# Shaping a nanobody against a HEPN domain protein

The target is a HEPN domain-containing protein from Chryseobacterium, possibly just one domain of it.

Target sequence: MTKTKADIQPQPGKSRKKHSGLQRMETFFQFNDLETSKKKLNSIMNHAIKRNSRIKEDPSVIYHFHQCMQSFVQAGYLIALKENKQTFNTHVEENSPPILGLLSEKEYQNPLLVFKKAFREYSVQEFNYFLSEMVYFSLRVYHNLPERNIISPYLHLIKMLDAAYLIIERRGKQ

The binder is a nanobody of 114 residues.

Starting sequence: DVQLQESGGGLVQAGGSLRLSCAASGSDLSDYFVGWWRQAPGKEREFVARILSPNTSLLADSVKGRFTISIDSAENTLALQMNRLKPEDTAVYYCFAWDDVAYWGQGTQVTVSS

Modelled complex:
Amino acid sequence: MTKTKADIQPQPGKSRKKHSGLQRMETFFQFNDLETSKKKLNSIMNHAIKRNSRIKEDPSVIYHFHQCMQSFVQAGYLIALKENKQTFNTHVEENSPPILGLLSEKEYQNPLLVFKKAFREYSVQEFNYFLSEMVYFSLRVYHNLPERNIISPYLHLIKMLDAAYLIIERRGKQ
Amino acid sequence: DVQLQESGGGLVQAGGSLRLSCAASGSDLSDYFVGWWRQAPGKEREFVARILSPNTSLLADSVKGRFTISIDSAENTLALQMNRLKPEDTAVYYCFAWDDVAYWGQGTQVTVSS
Repeated sequence: MTKTKADIQPQPGKSRKKHSGLQRMETFFQFNDLETSKKKLNSIMNHAIKRNSRIKEDPSVIYHFHQCMQSFVQAGYLIALKENKQTFNTHVEENSPPILGLLSEKEYQNPLLVFKKAFREYSVQEFNYFLSEMVYFSLRVYHNLPERNIISPYLHLIKMLDAAYLIIERRGKQ
Repeated sequence: DVQLQESGGGLVQAGGSLRLSCAASGSDLSDYFVGWWRQAPGKEREFVARILSPNTSLLADSVKGRFTISIDSAENTLALQMNRLKPEDTAVYYCFAWDDVAYWGQGTQVTVSS
């Protein structure tokens, strides 16, 4: 086996310790706030489902956002592995209306359910494929549309962004 | 795990140049995705540039042709060369290092007067 050249190429640092799903999720919001994330994802989706449509946003920003969303999906998977009664729940009024987009009352009360539902339907690998497909079709002028249903995974991603925001807000109020 | 400190900010006239430096300690920058973000007063943070490979970088459209990002693995420093500066480049510039979480410096102010 030839030794790998010592090289100054930046690489993801996974050599030391793995961080929790919550820590990765907090990192996502350091790069992208909730509203910006939903706007970008919506814009990507809108351009991906239209013939001969290309997103006008800076491709370098979209590429970075894409990588952030992949990290977010992984973080969401780690969250989905937790028990339903974990620290993400808070004491919230039973009759409080949903304040974050598409979340149901149960999902607002226990945002862990959003992640569990998403990963019951799609794997991490499947979400990563859908993200790549959305970005691919949004950045190029195409005569064809995506062959697969990308709307359902898109809706899961939006709901997971809302749920993640809620989890982080509630931990900050402990 | 990694600590970052920016330097090189300041006041410069439009059309001028500045070179920002980001010194890292505690870990090698080669273990991280590294780059620069900036935040103007009252605006959202925005991506500026990042290293993709030793010979390849990713730059925001607003700075392409004017900014160059580079890494010195021997000195464990990240640099942002900023040329032909515009008032719109006025912001606090933050370097970052990202593996599965992100580490940020304190920021360095760049002010471009007209």

The site is mostly helical. It includes target Q23, R24, T27, Q30 and F31, a second stretch with S60, Y63, H64, Q67, C68 and S71, and loop residues such as H19 and D58. Numbering is sequential along each chain and follows no antibody scheme.

Every structure and every effect on binding here is computed, and none is measured. Each step makes substitutions in the binder and compares the variant with the working design, the best one so far.

## Step 1

Q: The S30Q+V101H+A102L variant binds better than the starting design. Agree or disagree?

A: Disagree; it is predicted to bind far worse, with no reliable pose. Binder V101 normally packs against target H19 and Q23. Binder A102 touches target F31 and hydrogen-bonds to target T27 through its backbone, while binder S30 has no steady contact. Larger side chains may crowd this part of CDR3. The starting design stays.

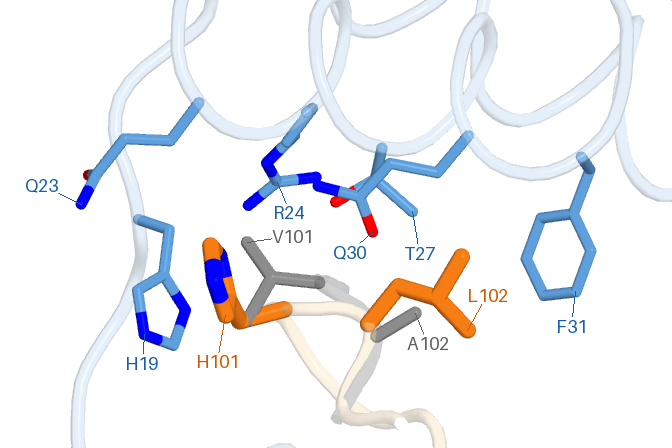
V101H and A102L on the earlier pose near target H19, Q23, T27 and F31, with old side chains gray, new ones orange and target residues blue. In every panel, a dashed line is a polar contact in that particular model; the text counts only contacts that most of the models share.

## Step 2

Q: Would R50L+L58K+D100L count as affinity-maturing?

A: No, predicted affinity erodes sharply, and the variant is dropped. Its placement is uncertain, so only the old contacts offer clues. Binder D100 forms a salt bridge with target R24 and hydrogen bonds with H19, and binder R50 hydrogen-bonds to target Q67. Leucine side chains can do neither. Lysine also puts a charge where binder L58 packs against target S60 and Y63.

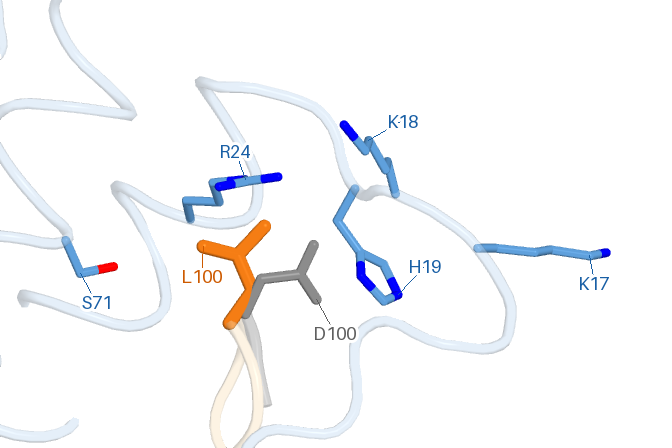
D100L on the earlier pose, near target K17, H19 and R24.

## Step 3

Q: How does F33R+S53T+V101I affect affinity?

A: Predicted affinity increases, and this becomes the working design. Binder R33 makes a hydrogen bond to target S71, where phenylalanine had no steady partner. Binder I101 keeps valine's packing on target H19 and Q23, and position 53 stays off the interface.

The pose also shifts. Binder R50 and L58 gain packing on target H64, and binder L52 on target S60. Binder L58 leaves target Y63, and binder L59 and D61 lose their backbone hydrogen bonds to target S60 and D58. No single substitution can take the credit.

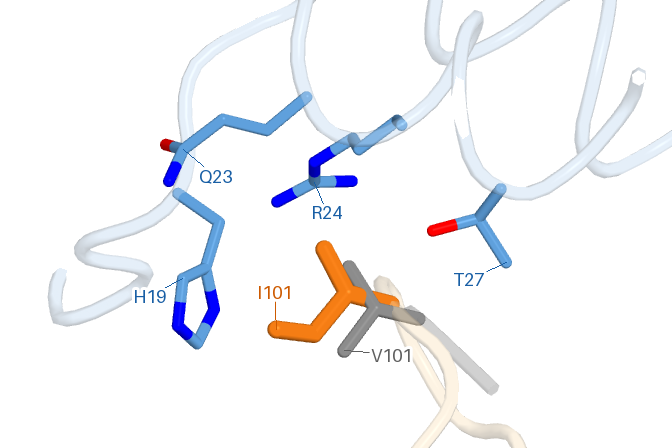
V101I beside target H19, Q23, R24 and T27.

## Step 4

Q: What is L52F+F96I+I101L likely to do to binding?

A: Likely diminish it greatly: no convincing complex is predicted, and the working design stands. All three positions stay hydrophobic but change shape. Binder L52 had packed on target S60 and Y63, F96 on target F31, and I101 on target H19 and Q23. Fit probably matters here as well as hydrophobicity.

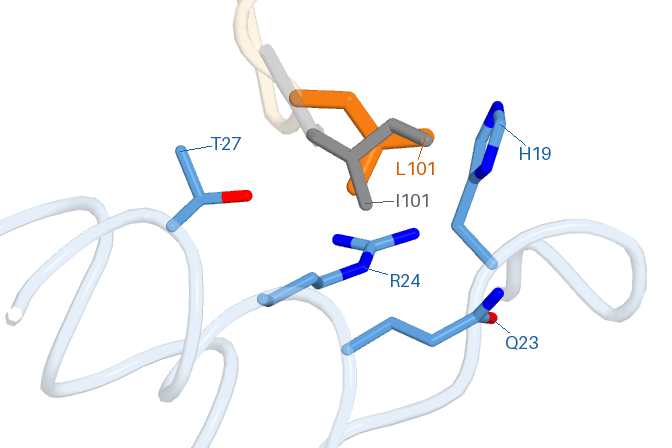
I101L beside target H19, Q23, R24 and T27.

## Step 5

Q: The L52V+D99E+Y103E variant binds better than the working design. Agree or disagree?

A: Disagree; predicted binding is much worse, so it is set aside. The shorter binder V52 keeps target Y63 but loses S60. Binder E99 only grazes target S71, and E103 loses tyrosine's faint touch on target H19. Binder R33 gains a hydrogen bond to the backbone of target Q67, while binder K64 loses a salt bridge to target D58. These modest changes do not fully explain so large a drop.

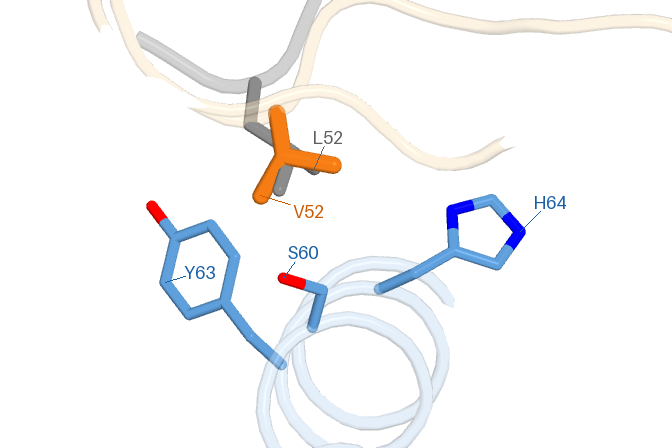
L52V near target S60, Y63 and H64.

## Step 6

Q: Is D99G+I101V+Y103K an affinity-maturing change?

A: No, modelled affinity falls steeply, the pose is unresolved, and nothing is kept. Valine already packed on target H19 and Q23 in the starting design, so suspicion falls on the other two substitutions. Binder D99 has no steady contact and Y103 only brushes target H19. Glycine may loosen CDR3, or lysine may be unwelcome near a basic stretch of the target.

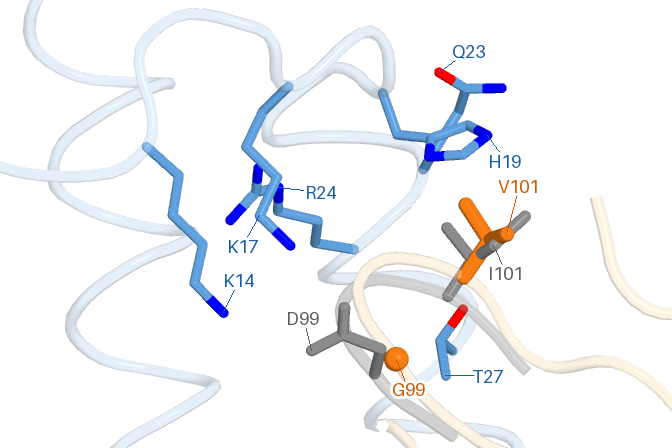
I101V and D99G on the earlier pose, near target K17, H19, Q23 and R24.

## Step 7

Q: What effect does F96I+D100W+I101Q have on affinity?

A: Computed affinity decreases greatly, with no dependable binding arrangement, and the working design remains. Binder position 96 loses the aromatic ring that met target F31. Tryptophan replaces the small acid that paired with target R24, and glutamine makes the packing position against target H19 and Q23 polar. Any of these could be responsible.

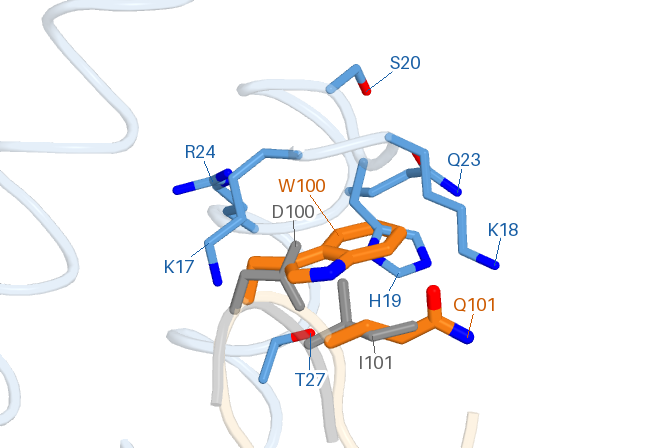
D100W and I101Q on the earlier pose, near target H19, Q23 and R24.

## Step 8

Q: What should L58I+D99S+I101T do to binding?

A: Weaken it a great deal, according to the prediction, which finds no trustworthy pose. Binder L58 lies against target S60, V61 and H64, where isoleucine's branching near the backbone may fit poorly. Threonine adds a hydroxyl to the packing against target H19 and Q23. Serine removes the charge of binder D99, which could matter to the loop itself. None is carried forward.

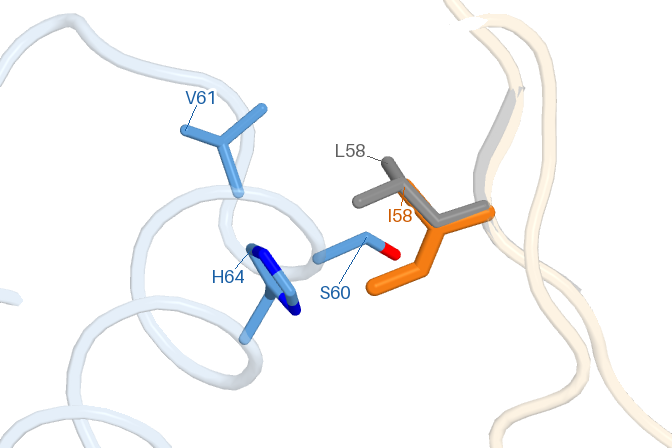
L58I on the earlier pose, beside target S60, V61 and H64.

## Step 9

Q: The R50L+T53L+I101F variant outdoes the working design. Agree or disagree?

A: Disagree; it is expected to bind far worse and is discarded. The model cannot place it confidently. Leucine cannot replace the hydrogen bonds from binder R50 to target H64 and Q67, and phenylalanine may be too bulky beside target H19 and Q23. Binder T53 has no steady contact to lose.

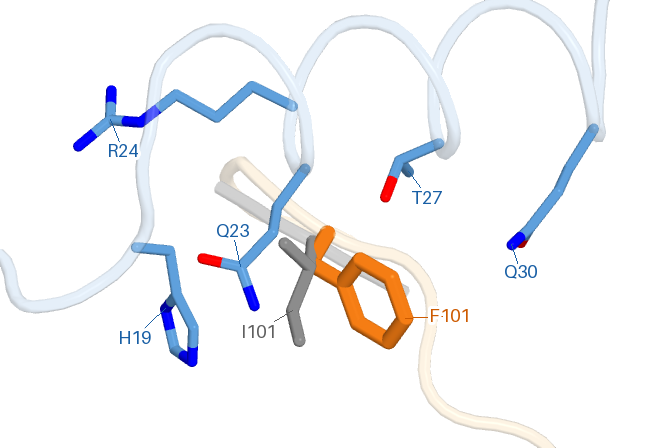
I101F on the earlier pose, near target H19, Q23, R24 and T27.

## Step 10

Q: Would R50Q+T53I+L58R mature affinity?

A: No, predicted affinity erodes severely, no clear pose emerges, and the working design holds. Glutamine can hydrogen-bond, but it is shorter than binder R50 and may not reach target H64 and Q67. Arginine at binder position 58 brings charge and length into the packing on target S60, V61 and H64. Position 53 had no steady contact.

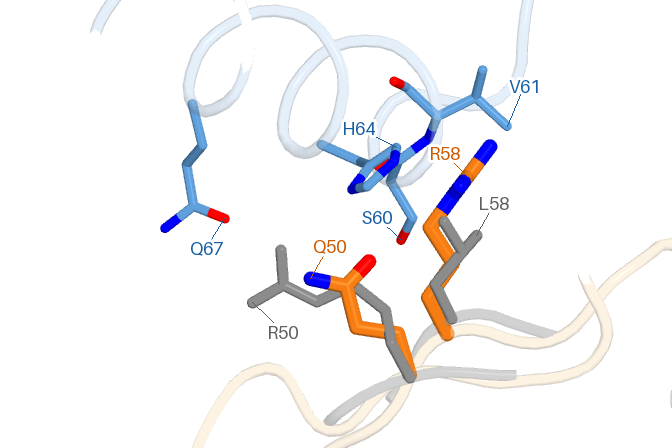
L58R and R50Q on the earlier pose, near target S60, V61, H64 and Q67.

## Step 11

Q: How does affinity respond to T53D+N55D+S57T?

A: Predicted affinity increases, and the variant becomes the working design. None of these CDR2 positions steadily touches the target before or after. Elsewhere, binder W37 gains packing on target H64, and binder E44 gains a hydrogen bond to target T36 while coming close to the like-charged target D33. Binder R50 loses target H64, and binder R33 loses its bond to target S71.

The contacts do not clearly explain the gain. An indirect effect of loop shape or added negative charge is possible.

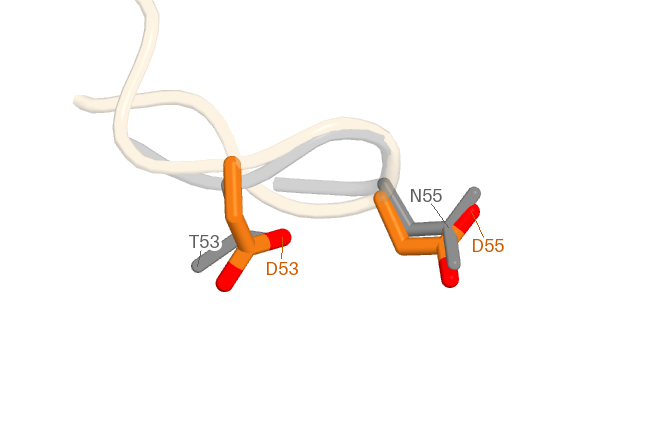
T53D and N55D, with the earlier binder laid onto the variant's pose and no target residue close enough to draw.

## Step 12

Q: What is F96H+W98R+Y103F likely to do to binding?

A: Likely diminish it greatly; the predicted complex is unreliable, and the variant is dropped. Binder W98 spans target F31, H64, Q67 and C68, with binder F96 also on F31. Arginine and histidine probably make poor replacements in this aromatic cluster. Y103F only removes a hydroxyl from a residue at the edge of the interface.

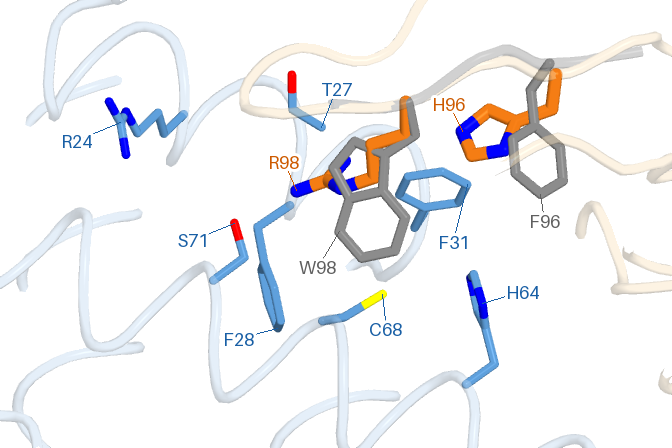
W98R and F96H on the earlier pose, near target F31, H64 and C68.

## Step 13

Q: The Y32E+D100L+A102P variant is a better binder than the working design. Agree or disagree?

A: Disagree; modelled binding is far worse, without a credible pose, so nothing changes. Leucine again removes the acid that engages target H19 and R24. Proline restricts the backbone and lacks an amide hydrogen, which may disrupt the bond from binder A102 to target T27. Binder Y32 has no steady target contact.

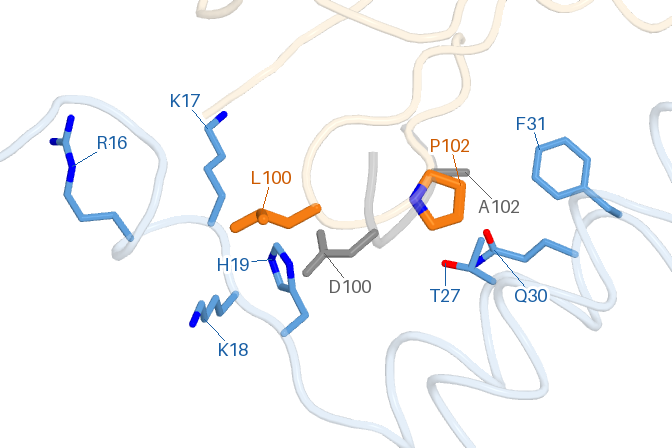
D100L and A102P on the earlier pose, near target H19, T27 and F31.

## Step 14

Q: Does R50N+L59K+W98H mature affinity?

A: No, computed affinity erodes heavily, and the working design stays. Binder N50 only skims target H64 and Q67, losing arginine's hydrogen bond. Binder H98 packs on target T27 and F31 but gives up H64, Q67 and C68. Binder K59 keeps the backbone bond to target S60. The shorter side chains at 50 and 98 are the likely causes.

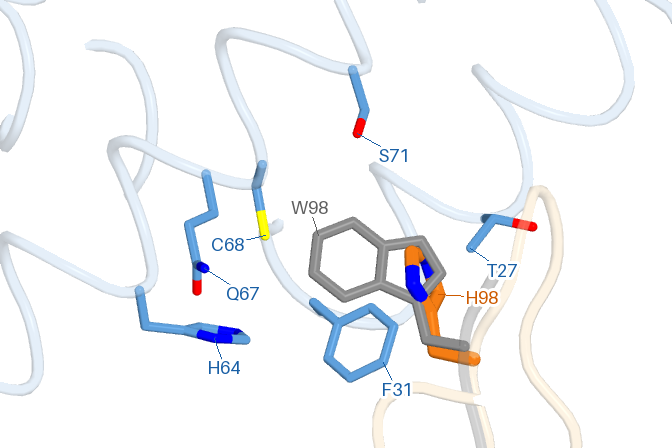
W98H among target T27, F31, H64, Q67 and C68.

## Step 15

Q: What is the effect of T56E+T57S+I101V on affinity?

A: No discernible effect is predicted, and the working design is retained. Binder positions 56 and 57 stay off the interface. Binder V101 keeps target H19 and Q23 but loses isoleucine's contact with target R24. Valine appears tolerated, which cautions against crediting isoleucine for the gain in step 3.

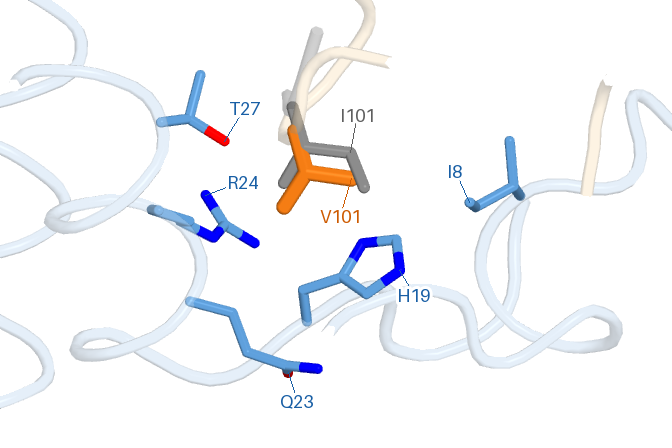
I101V near target H19, Q23, R24 and T27.

## The resulting design

The best design comes from step 11 and carries F33R+S53D+N55D+S57T+V101I relative to the start. It is predicted to bind far better than the starting design, though confidence in its interface is only moderate.

Final sequence: DVQLQESGGGLVQAGGSLRLSCAASGSDLSDYRVGWWRQAPGKEREFVARILDPDTTLLADSVKGRFTISIDSAENTLALQMNRLKPEDTAVYYCFAWDDIAYWGQGTQVTVSS

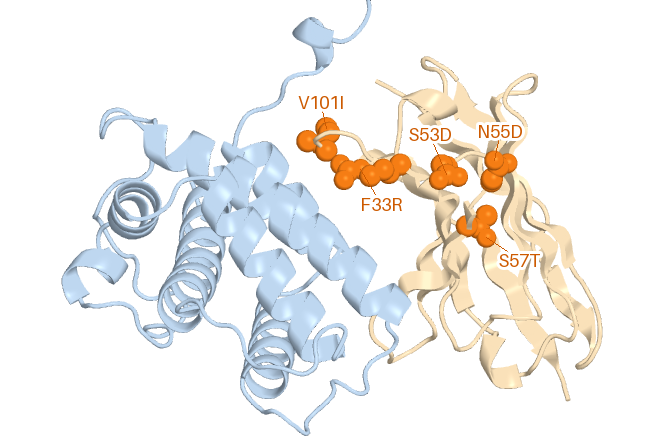
The whole final complex, with the target pale blue, the binder pale orange and side chains that differ from the start as orange spheres.

## What this target wants

Every variant changes several positions, so these preferences are inferences.

The predictions favor an aromatic cluster around target F31, built from binder W37, F96, W98 and W104, with W98 also reaching target H64, Q67 and C68. They favor aspartate at binder 100 for target R24 and H19, isoleucine or valine at 101, and a small residue at 102 whose backbone can bond to target T27.

In CDR2, they favor arginine at 50 to reach target Q67, and leucines at 52 and 58 against target Y63 and S60. Binder F47 and the backbones of L59 and D61 add contacts around target S60 and D58, while binder R45 and W104 hydrogen-bond to target Q30.

The predictions argue against shrinking binder R50, F96 or W98, making position 100 hydrophobic, charging position 58, or putting aromatic or polar side chains at 101. Even the lightly engaged D99 and Y103 change only in much poorer variants. The most promising room for change lies at binder 33 and 53 to 57, largely outside the core contacts.